# Antibody variants against a MafI family immunity protein

The target is a MafI family immunity protein from Streptomycetaceae, possibly a single domain of it. Its modelled binding site spans helices and adjoining loops, and mixes histidines, acidic residues and nonpolar side chains. Structures and outcomes alike come from computation, with nothing measured in a laboratory.

Target sequence: MTVDRGAVQASWNRTRNHLDAARAHLTGLANIDLSATLEFLEHNELELAFDCLVDLGHDLDLPLAFWQHLDRAAREMGLYSDALHTPHLTAADLCRRHLAAASEQERPPLTR

Starting antibody Fv: VH: QITLKESGPTLVKPTQTLTLTCTFSGFSLDKYHVRVSWIRQPPGKALEWLASITRRDIKAYNPSLKSRLTVTKDTSKNQVVLTMTNMDPVDTATYYCARSHFGLVKVWGQGTLVTVSS VL: DIQMTQSPSSLSTSVGDRVTITCRASQDISNFLAWYQQKPGKAPKLLIYDASTLQSGVASRFSGSGSGTDFTFTISSLQPEDVATYFCQQYYYLLVTFGQGTKLEIK

Computed backbone of the complex, before any changes:
């Protein structure tokens, strides 16, 4: 089996760029600790960085751009699975619910 | 129907502190992504965002004015209050409160003109 | 801060003409751009959001396009009631910023 290492690296680079763009929305906010997020990004733990960003941003009422960048990262990483039997919200589910609120004026996502 | 109305003094002397109150109805600050914002417009000039506040008391301030601004809320009265210290004639402007969703300002108050003059 | 620069600063044209106003962001704001109409003595009114989406109840002669840093607002056929100042606004970042405005008049 031959893996296209250039395409995989390009996908990881796009994912990282989106996560970095999302993280930038949190820079300078009081009482936000980005150390874990930055460490995950530095070590290419992109899914863990995504989870941290969703958790940090869930209650901050951040701009839609924050959630759109997280959505792009989730799509690149394949985090939107058909999780029909999941009894609780994942980070990816929360991201999707915040995005839906922008276009449909839905009720806020449930807290974890 | 969503409404917002600014109230407070229309004339302030230099160095005094301005306090403006926004009274709103038709929505609640307990929804995600909803902010009440203060925005001003000097006569003939661009709109300038000042501050905003959300359901969980998350505040944001224009960095160039942050040392002079305080925004607070009283959810029991559906009110948001802006305080701006050390007023100067260049701060003469119409002050608006507004409701935004995801940063998009959808509903504006009618505005109140504040003149800073001896 | 993201600076929003509009062009032109003022414009005088005839009823029925096509009007074009541009807005340039100092950095990439994707499609997080809104256009407002402000008539004298009144608060701004939202016309367009997400660069190109028409707000409910707004006349179809108004339109918007662009993404990234360069955005265009168009009135396809100017009407007398369109005399106003028009502003762009970015909401990509929490600290929203506005263009300086374009004053539109009819000759």
């Amino acid at each position: 089996m031959t893996v296209d290492r250039g395409a995989v690296q390009a996908s990881w680079n796009r994912t990282r760029n989106h996560l970095d763009a999302a993280r930038a929305h949190l820079t300078g906010l009081a009482n936000i600790d980005l150390s874990a997020t930055l460490e995950f990004l530095e070590h290419n733990e992109l899914e863990l960085a995504f989870d941290c960003l969703v958790d940090l941003g869930h209650d901050l009422d951040l701009p839609l751009a924050f959630w759109q960048h997280l959505d792009r990262a989730a799509r690149e990483m394949g985090l939107y699975s058909d999780a029909l039997h999941t009894p609780h919200l994942t980070a990816a589910d929360l991201c999707r619910r915040h995005l839906a609120a922008a276009s449909e004026q839905e009720r806020p996502p449930l807290t974890r | 129907q969503i409404t917002l109305k600014e109230s407070g003094p229309t004339l302030v002397k230099p160095t005094q502190t301005l306090t403006l109150t926004c009274t709103f109805s038709g929505f609640s600050l307990d929804k995600y992504h909803v902010r009440v914002s203060w925005i001003r417009q000097p006569p003939g000039k661009a709109l300038e965002w000042l501050a905003s506040i959300t359901r969980r008391d998350i505040k944001a301030y224009n960095p160039s004015l942050k040392s002079r601004l305080t925004v607070t809320k009283d959810t029991s009265k559906n009110q948001v209050v802006l305080t701006m210290t050390n007023m100067d004639p260049v701060d003469t402007a119409t002050y608006y409160c507004a409701r935004s969703h995801f940063g998009l300002v959808k509903v504006w108050g009618q505005g109140t003109l504040v003149t800073v003059s001896s | 801060d993201i600076q929003m620069t509009q062009s032109p600063s003022s414009l005088s044209t005839s009823v029925g003409d096509r009007v074009t106003i541009t807005c340039r962001a100092s950095q990439d704001i994707s499609n997080f751009l809104a256009w407002y109409q402000q008539k004298p003595g009144k608060a701004p009114k939202l016309l367009i959001y997400d660069a190109s989406t028409l707000q409910s109840g707004v006349a179809s002669r108004f339109s918007g396009s662009g993404s990234g840093t360069d955005f265009t607002f168009t009135i396809s056929s100017l009407q007398p009631e369109d005399v106003a100042t028009y502003f762009c606004q970015q909401y990509y970042y929490l600290l929203v910023t506005f263009g300086q405005g374009t004053k539109l008049e009819i000759k």

Numbering is sequential along each chain. Antibody residues are labelled heavy or light, and all others belong to the target. Each step is compared with the baseline, the best design up to that point.

## CDR-H1, CDR-L3 and the target's histidines

Step 1 puts glutamine in place of heavy His33, tyrosine in place of heavy Phe102 and tryptophan in place of light Tyr92, and is predicted to bind far worse. In the baseline, heavy His33 hydrogen-bonds to target Asp61 and His98, while heavy Phe102 rests on Pro63, Leu64, Ala101 and Ala102. Light Tyr92 lies against His25 and Ala65 and hydrogen-bonds to His69. The variant cannot be placed reliably, so its contacts are unknown and no single mutation can be blamed.

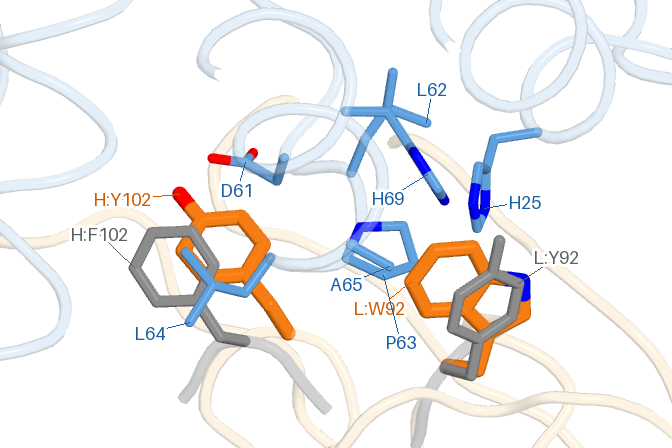
Tyrosine in place of heavy Phe102 and tryptophan in place of light Tyr92, overlaid on the baseline pose near target His25, Leu64 and His69, with old side chains gray, new ones orange and target residues blue. In every panel, a dashed line is a polar contact in that particular model; only those that persist from model to model count as bonds in the text.

Step 2, serine in place of heavy His33, comes out far behind in the prediction. The histidine bonds to target Asp61 through its backbone, bonds to His98 as well, and packs against both. No dependable pose emerges for the variant, but serine is probably too short to replace the ring's contacts.

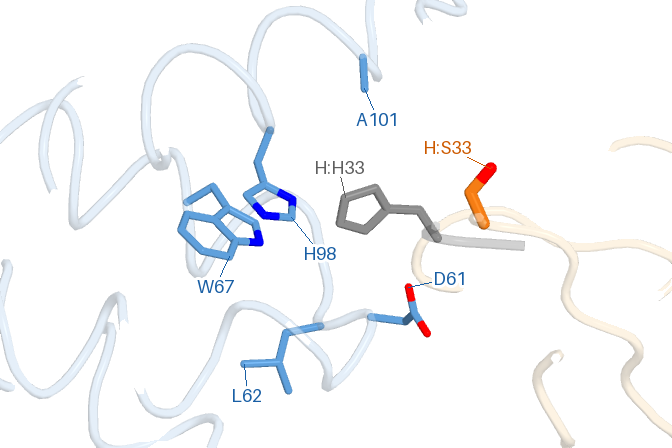
Serine in place of heavy His33, overlaid on the baseline pose near target Asp61 and His98.

Step 3 combines tyrosine in place of heavy Arg55, serine in place of heavy Phe102 and lysine in place of light Tyr92, and is computed to be strongly unfavorable. Heavy Arg55 has no consistent partner in the baseline, whereas the two original rings cover the target's nonpolar stretch from Pro63 to Ala65. Polar replacements plausibly suit that surface poorly, although their placement is uncertain.

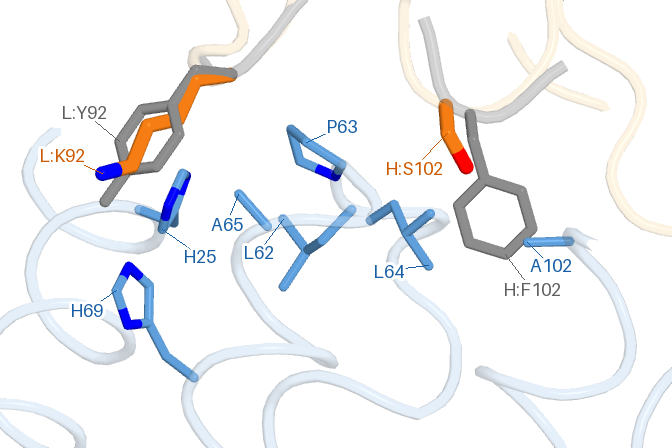
Serine in place of heavy Phe102 and lysine in place of light Tyr92, overlaid on the baseline pose near target Pro63, Leu64 and Ala65.

With histidine in place of light Tyr92, step 4 gives a much poorer predicted binder. Tyrosine offers a broad ring to target His25 and Ala65 and a hydrogen bond to His69. The new pose is unresolved, but a smaller, more polar ring may be unable to do both jobs.

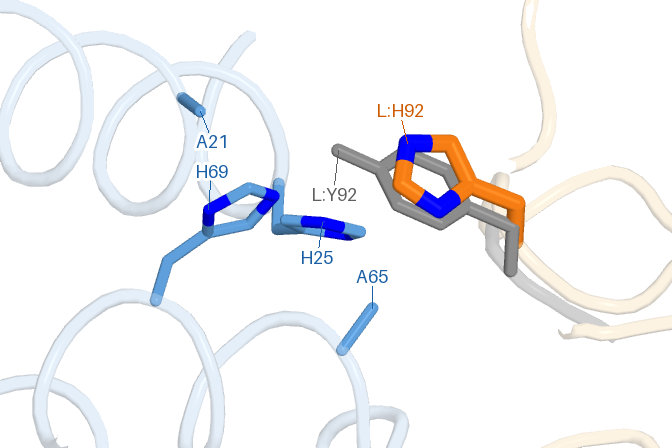
Histidine in place of light Tyr92, overlaid on the baseline pose near target His25, Ala65 and His69.

Step 5 has asparagine in place of heavy Arg55, isoleucine in place of heavy Arg56 and alanine in place of light Tyr92, and is predicted to be highly deleterious. Isoleucine cannot keep the salt bridge from heavy Arg56 to target Asp59, and alanine lacks the tyrosine's ring and hydroxyl. Either loss could matter, and the variant has no trustworthy pose.

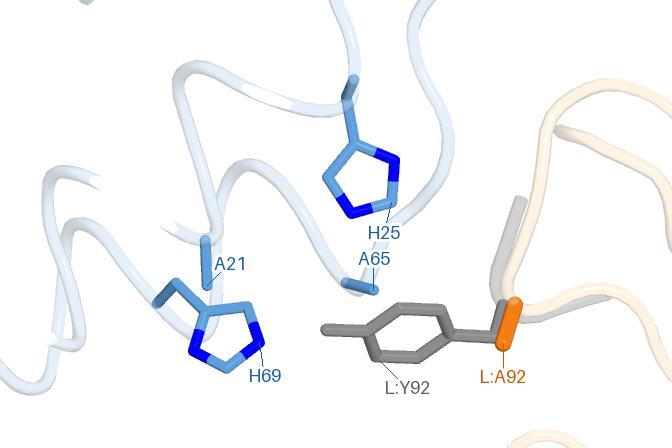
Alanine in place of light Tyr92, overlaid on the baseline pose near target His25, Ala65 and His69.

In step 6, glycine in place of heavy Tyr32, lysine in place of heavy Arg55 and proline in place of light Leu94 come out far behind in the prediction. Heavy Tyr32 ordinarily leans on target His58 and His98, and light Leu94 on Pro63. The new arrangement is uncertain, but glycine and proline could alter loop shape as well as packing.

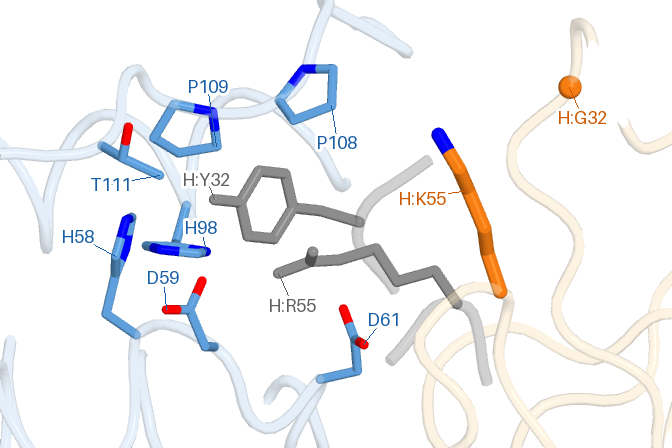
Glycine in place of heavy Tyr32 and lysine in place of heavy Arg55, overlaid on the baseline pose near target His58, Asp59 and His98.

Step 7, arginine in place of light Tyr93, is predicted to bind much worse. The tyrosine sits against target His25. A flexible, charged side chain may be a poor substitute for that ring, though the arginine's own contacts cannot be assigned with confidence.

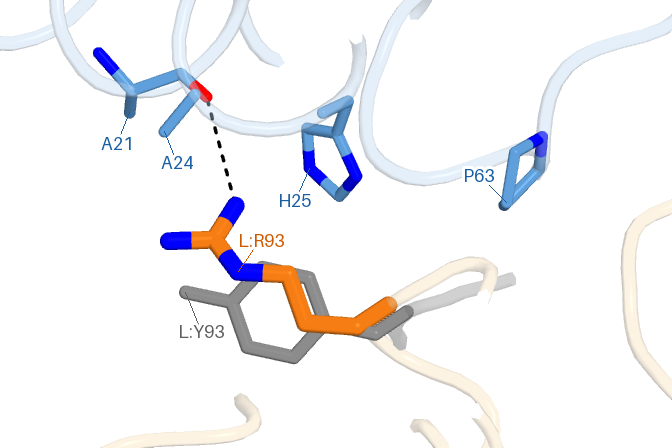
Arginine in place of light Tyr93, near target Ala24 and His25.

Step 8 introduces tyrosine in place of heavy His33, threonine in place of heavy Arg55 and isoleucine in place of light Ser30, and is computed to be very unfavorable. Of the original residues, only heavy His33 consistently touches the target. Tyrosine may be too bulky beside Asp61 and His98, but the mutation is not isolated and the pose is unreliable.

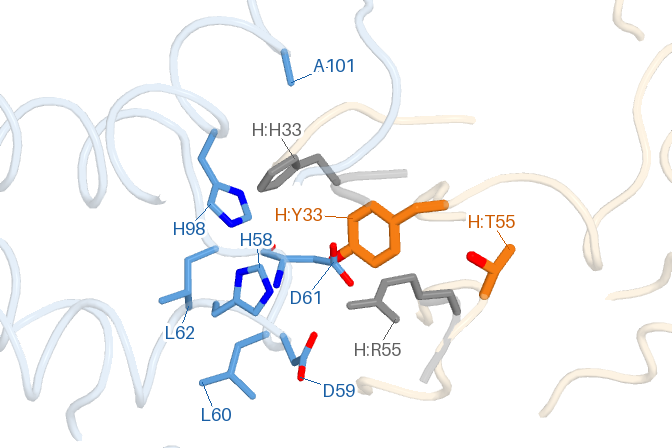
Tyrosine in place of heavy His33 and threonine in place of heavy Arg55, overlaid on the baseline pose near target Asp59, Asp61 and His98.

Step 9, with asparagine in place of heavy Asp30, threonine in place of heavy Lys31 and glycine in place of heavy His33, is a far poorer predicted binder. The first two positions make no persistent contact, so losing the ring against target Asp61 and His98 is the likeliest cause, although no firm pose confirms it. The starting design remains the baseline.

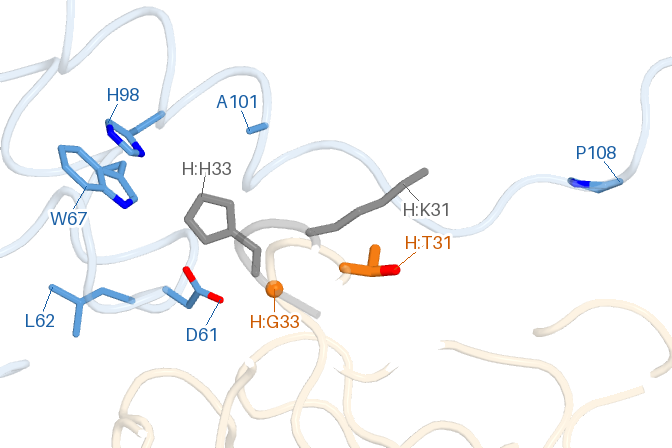
Glycine in place of heavy His33 and threonine in place of heavy Lys31, near target Asp61, His98 and Pro108.

## CDR-H2 and the acidic loop

Step 10, asparagine in place of heavy Thr54, is predicted to bind far better. Threonine simply packs against target Asp61. Asparagine keeps that contact and adds hydrogen bonds to Asp61 and the backbone of Asp59. Its amide reaches farther than threonine's hydroxyl, which probably lets it meet the loop's polar groups. This variant becomes the baseline.

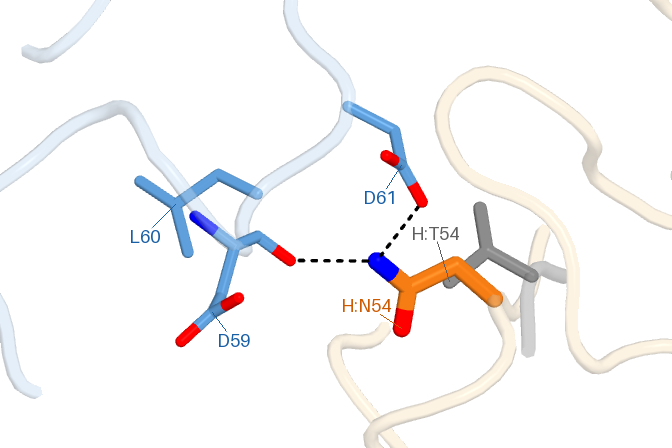
Asparagine in place of heavy Thr54, beside target Asp59, Leu60 and Asp61.

## The surfaces around target His25 and His98

Step 11 places glycine in place of heavy His33, methionine in place of light Tyr91 and tryptophan in place of light Tyr93, and comes out behind in the prediction. Glycine keeps the backbone bond to target Asp61 but loses the bond and packing with His98. Heavy Tyr32 trades its contacts with His58 and Asp59 for a bond to His98 and packing on Ala101. Methionine, like the tyrosine before it, only grazes Pro63. Tryptophan retains His25 and reaches Thr27, and heavy Asn54 gains a bond to the Leu60 backbone, but these additions apparently do not compensate.

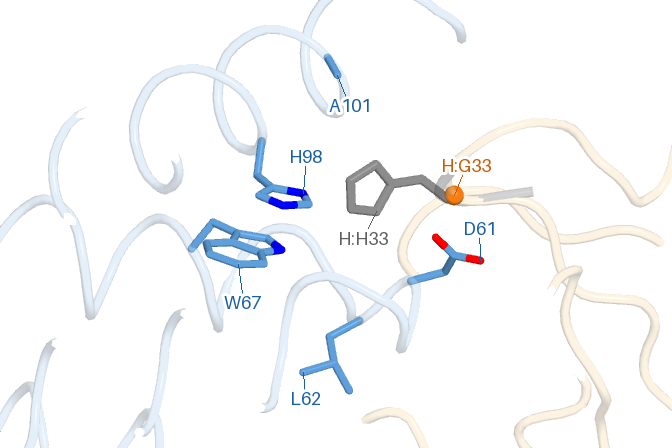
Glycine in place of heavy His33, near target Asp61, His98 and Ala101.

In step 12, tyrosine in place of heavy Val34, asparagine in place of light Tyr92 and leucine in place of light Tyr93 are predicted to be strongly deleterious. Heavy Val34 only brushes target Asp61, but both light-chain tyrosines lie against His25, and light Tyr92 also bonds to His69 and, through its backbone, to His25. Removing both rings may undo this patch, though the variant's position is undetermined.

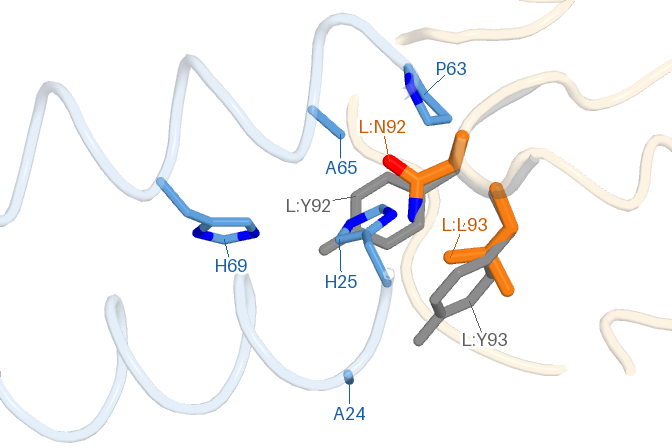
Asparagine in place of light Tyr92 and leucine in place of light Tyr93, overlaid on the baseline pose near target His25, Ala65 and His69.

## The heavy-chain rim and CDR-H2

Step 13 uses valine in place of heavy Lys31, glutamine in place of heavy Lys59 and histidine in place of heavy Lys106, and is computed to be favorable. Heavy His106 packs against target Pro108, where lysine has no regular contact. Heavy Val31 keeps a marginal touch on Asp61 and drops one on Glu106, while heavy Gln59 just reaches Leu29. Elsewhere, heavy Arg35 and heavy Asn54 gain bonds to the backbones of Asp61 and Leu60, respectively, and light Tyr93 meets Ala24. These gains may explain the result, but no mutation can be credited separately. All three enter the baseline.

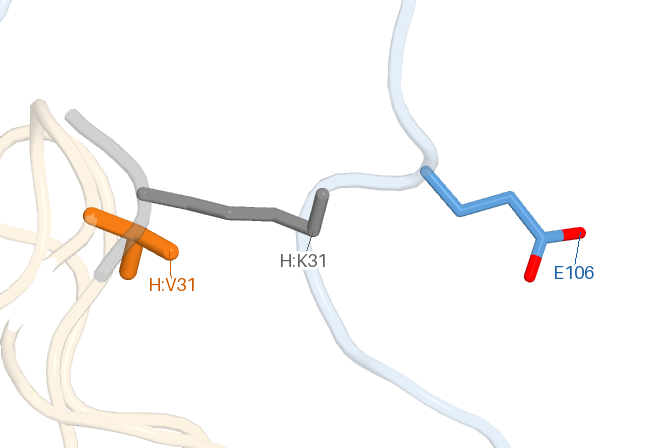
Valine in place of heavy Lys31, shown with target Glu106.

Step 14, with lysine in place of heavy Asn54, tyrosine in place of heavy Arg56 and tyrosine in place of heavy Gln59, is predicted to bind far worse. Heavy Asn54 bonds to target Asp61 and the backbones of Asp59 and Leu60, heavy Arg56 forms a salt bridge with Asp59, and heavy Gln59 is peripheral. The variant has no reliable pose, but the result suggests that lysine's positive charge cannot stand in for these specific bonds to the acidic loop.

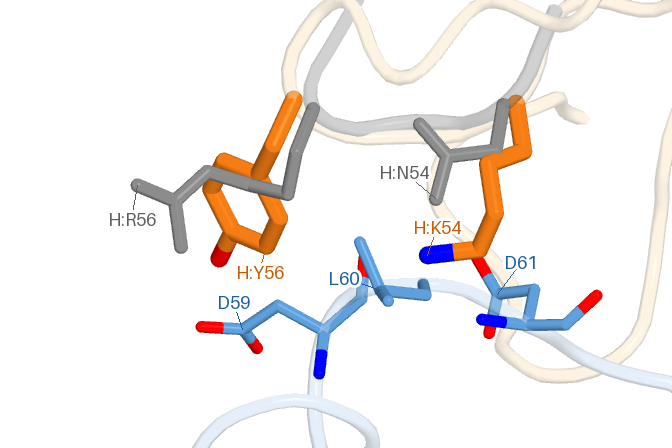
Lysine in place of heavy Asn54 and tyrosine in place of heavy Arg56, overlaid on the baseline pose near target Asp59, Leu60 and Asp61.

## CDR-L1, CDR-H3 and the neighboring helices

Asparagine in place of light Phe32 makes step 15 a poorer predicted binder. Phenylalanine covers target Leu64, Ala65 and Gln68, whereas asparagine only skims the last two. This helical surface appears to prefer a large nonpolar side chain to a short amide.

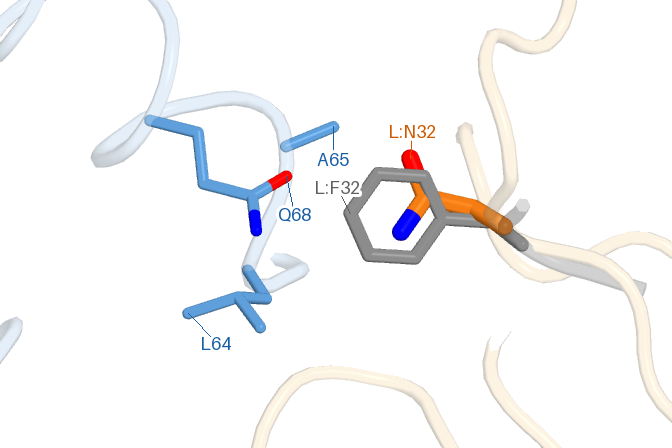
Asparagine in place of light Phe32, near target Leu64, Ala65 and Gln68.

Step 16 brings glycine in place of heavy His33, glutamate in place of heavy His101 and aspartate in place of heavy His106, and is computed to be strongly unfavorable. Glutamate replaces faint contacts at target Glu106 and Arg107 with packing on Gln105 and a salt bridge to Arg107, and aspartate still meets Pro108. Glycine keeps its backbone bond to Asp61 but loses His98. Heavy Tyr32 again leaves His58, gaining contacts with Asp61, His98 and Ala101, and heavy Arg35 loses its bond to the Asp61 backbone. The rearrangement around CDR-H1 may outweigh the new salt bridge, though the added negative charge could also contribute.

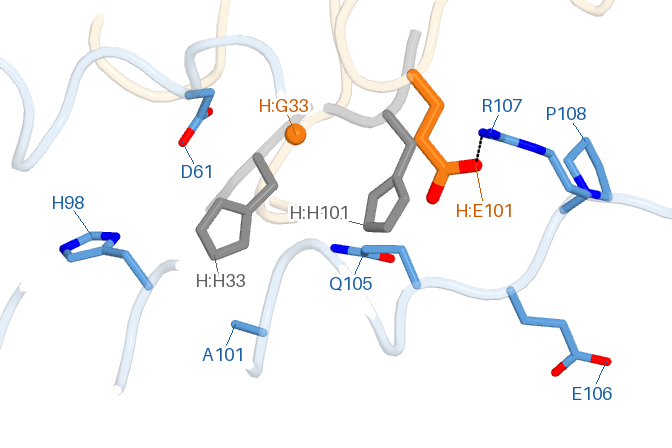
Glycine in place of heavy His33 and glutamate in place of heavy His101, near target Asp61, His98 and Arg107.

## The whole interface

The best design is that of step 13, carrying heavy Asn54 from step 10 together with heavy Val31, Gln59 and His106. It is predicted to bind far better than the start, and its modelled interface is moderately confident.

Final sequence: VH: QITLKESGPTLVKPTQTLTLTCTFSGFSLDVYHVRVSWIRQPPGKALEWLASINRRDIQAYNPSLKSRLTVTKDTSKNQVVLTMTNMDPVDTATYYCARSHFGLVHVWGQGTLVTVSS VL: DIQMTQSPSSLSTSVGDRVTITCRASQDISNFLAWYQQKPGKAPKLLIYDASTLQSGVASRFSGSGSGTDFTFTISSLQPEDVATYFCQQYYYLLVTFGQGTKLEIK

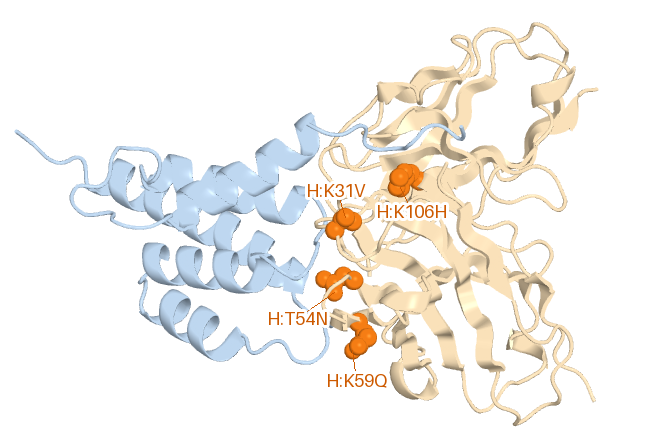
The final complex, with the target pale blue, the antibody pale orange and side chains that differ from the start as orange spheres.

The predictions favor well-placed polar groups along the target loop from Asp59 to Asp61. Heavy Asn54 has the clearest support, while heavy Arg35 bonds to the loop's backbone and heavy Arg55 and Arg56 pair with Asp59 in the final model.

Around that loop, they favor rings. Single mutations support heavy His33 against target His98, light Tyr92 against His25, Ala65 and His69, light Tyr93 against His25, and light Phe32 over Leu64, Ala65 and Gln68. Heavy Tyr32 at His58, heavy Phe102 at Leu64, Ala101 and Ala102, and heavy His106 at Pro108 fit this pattern, although they are changed only in combination.

The predictions disfavor shrinking these rings or exchanging them for charged side chains, and every variant that replaces heavy His33 or light Tyr92 falls behind. They favor keeping these contacts over trading them for new ones at the rim.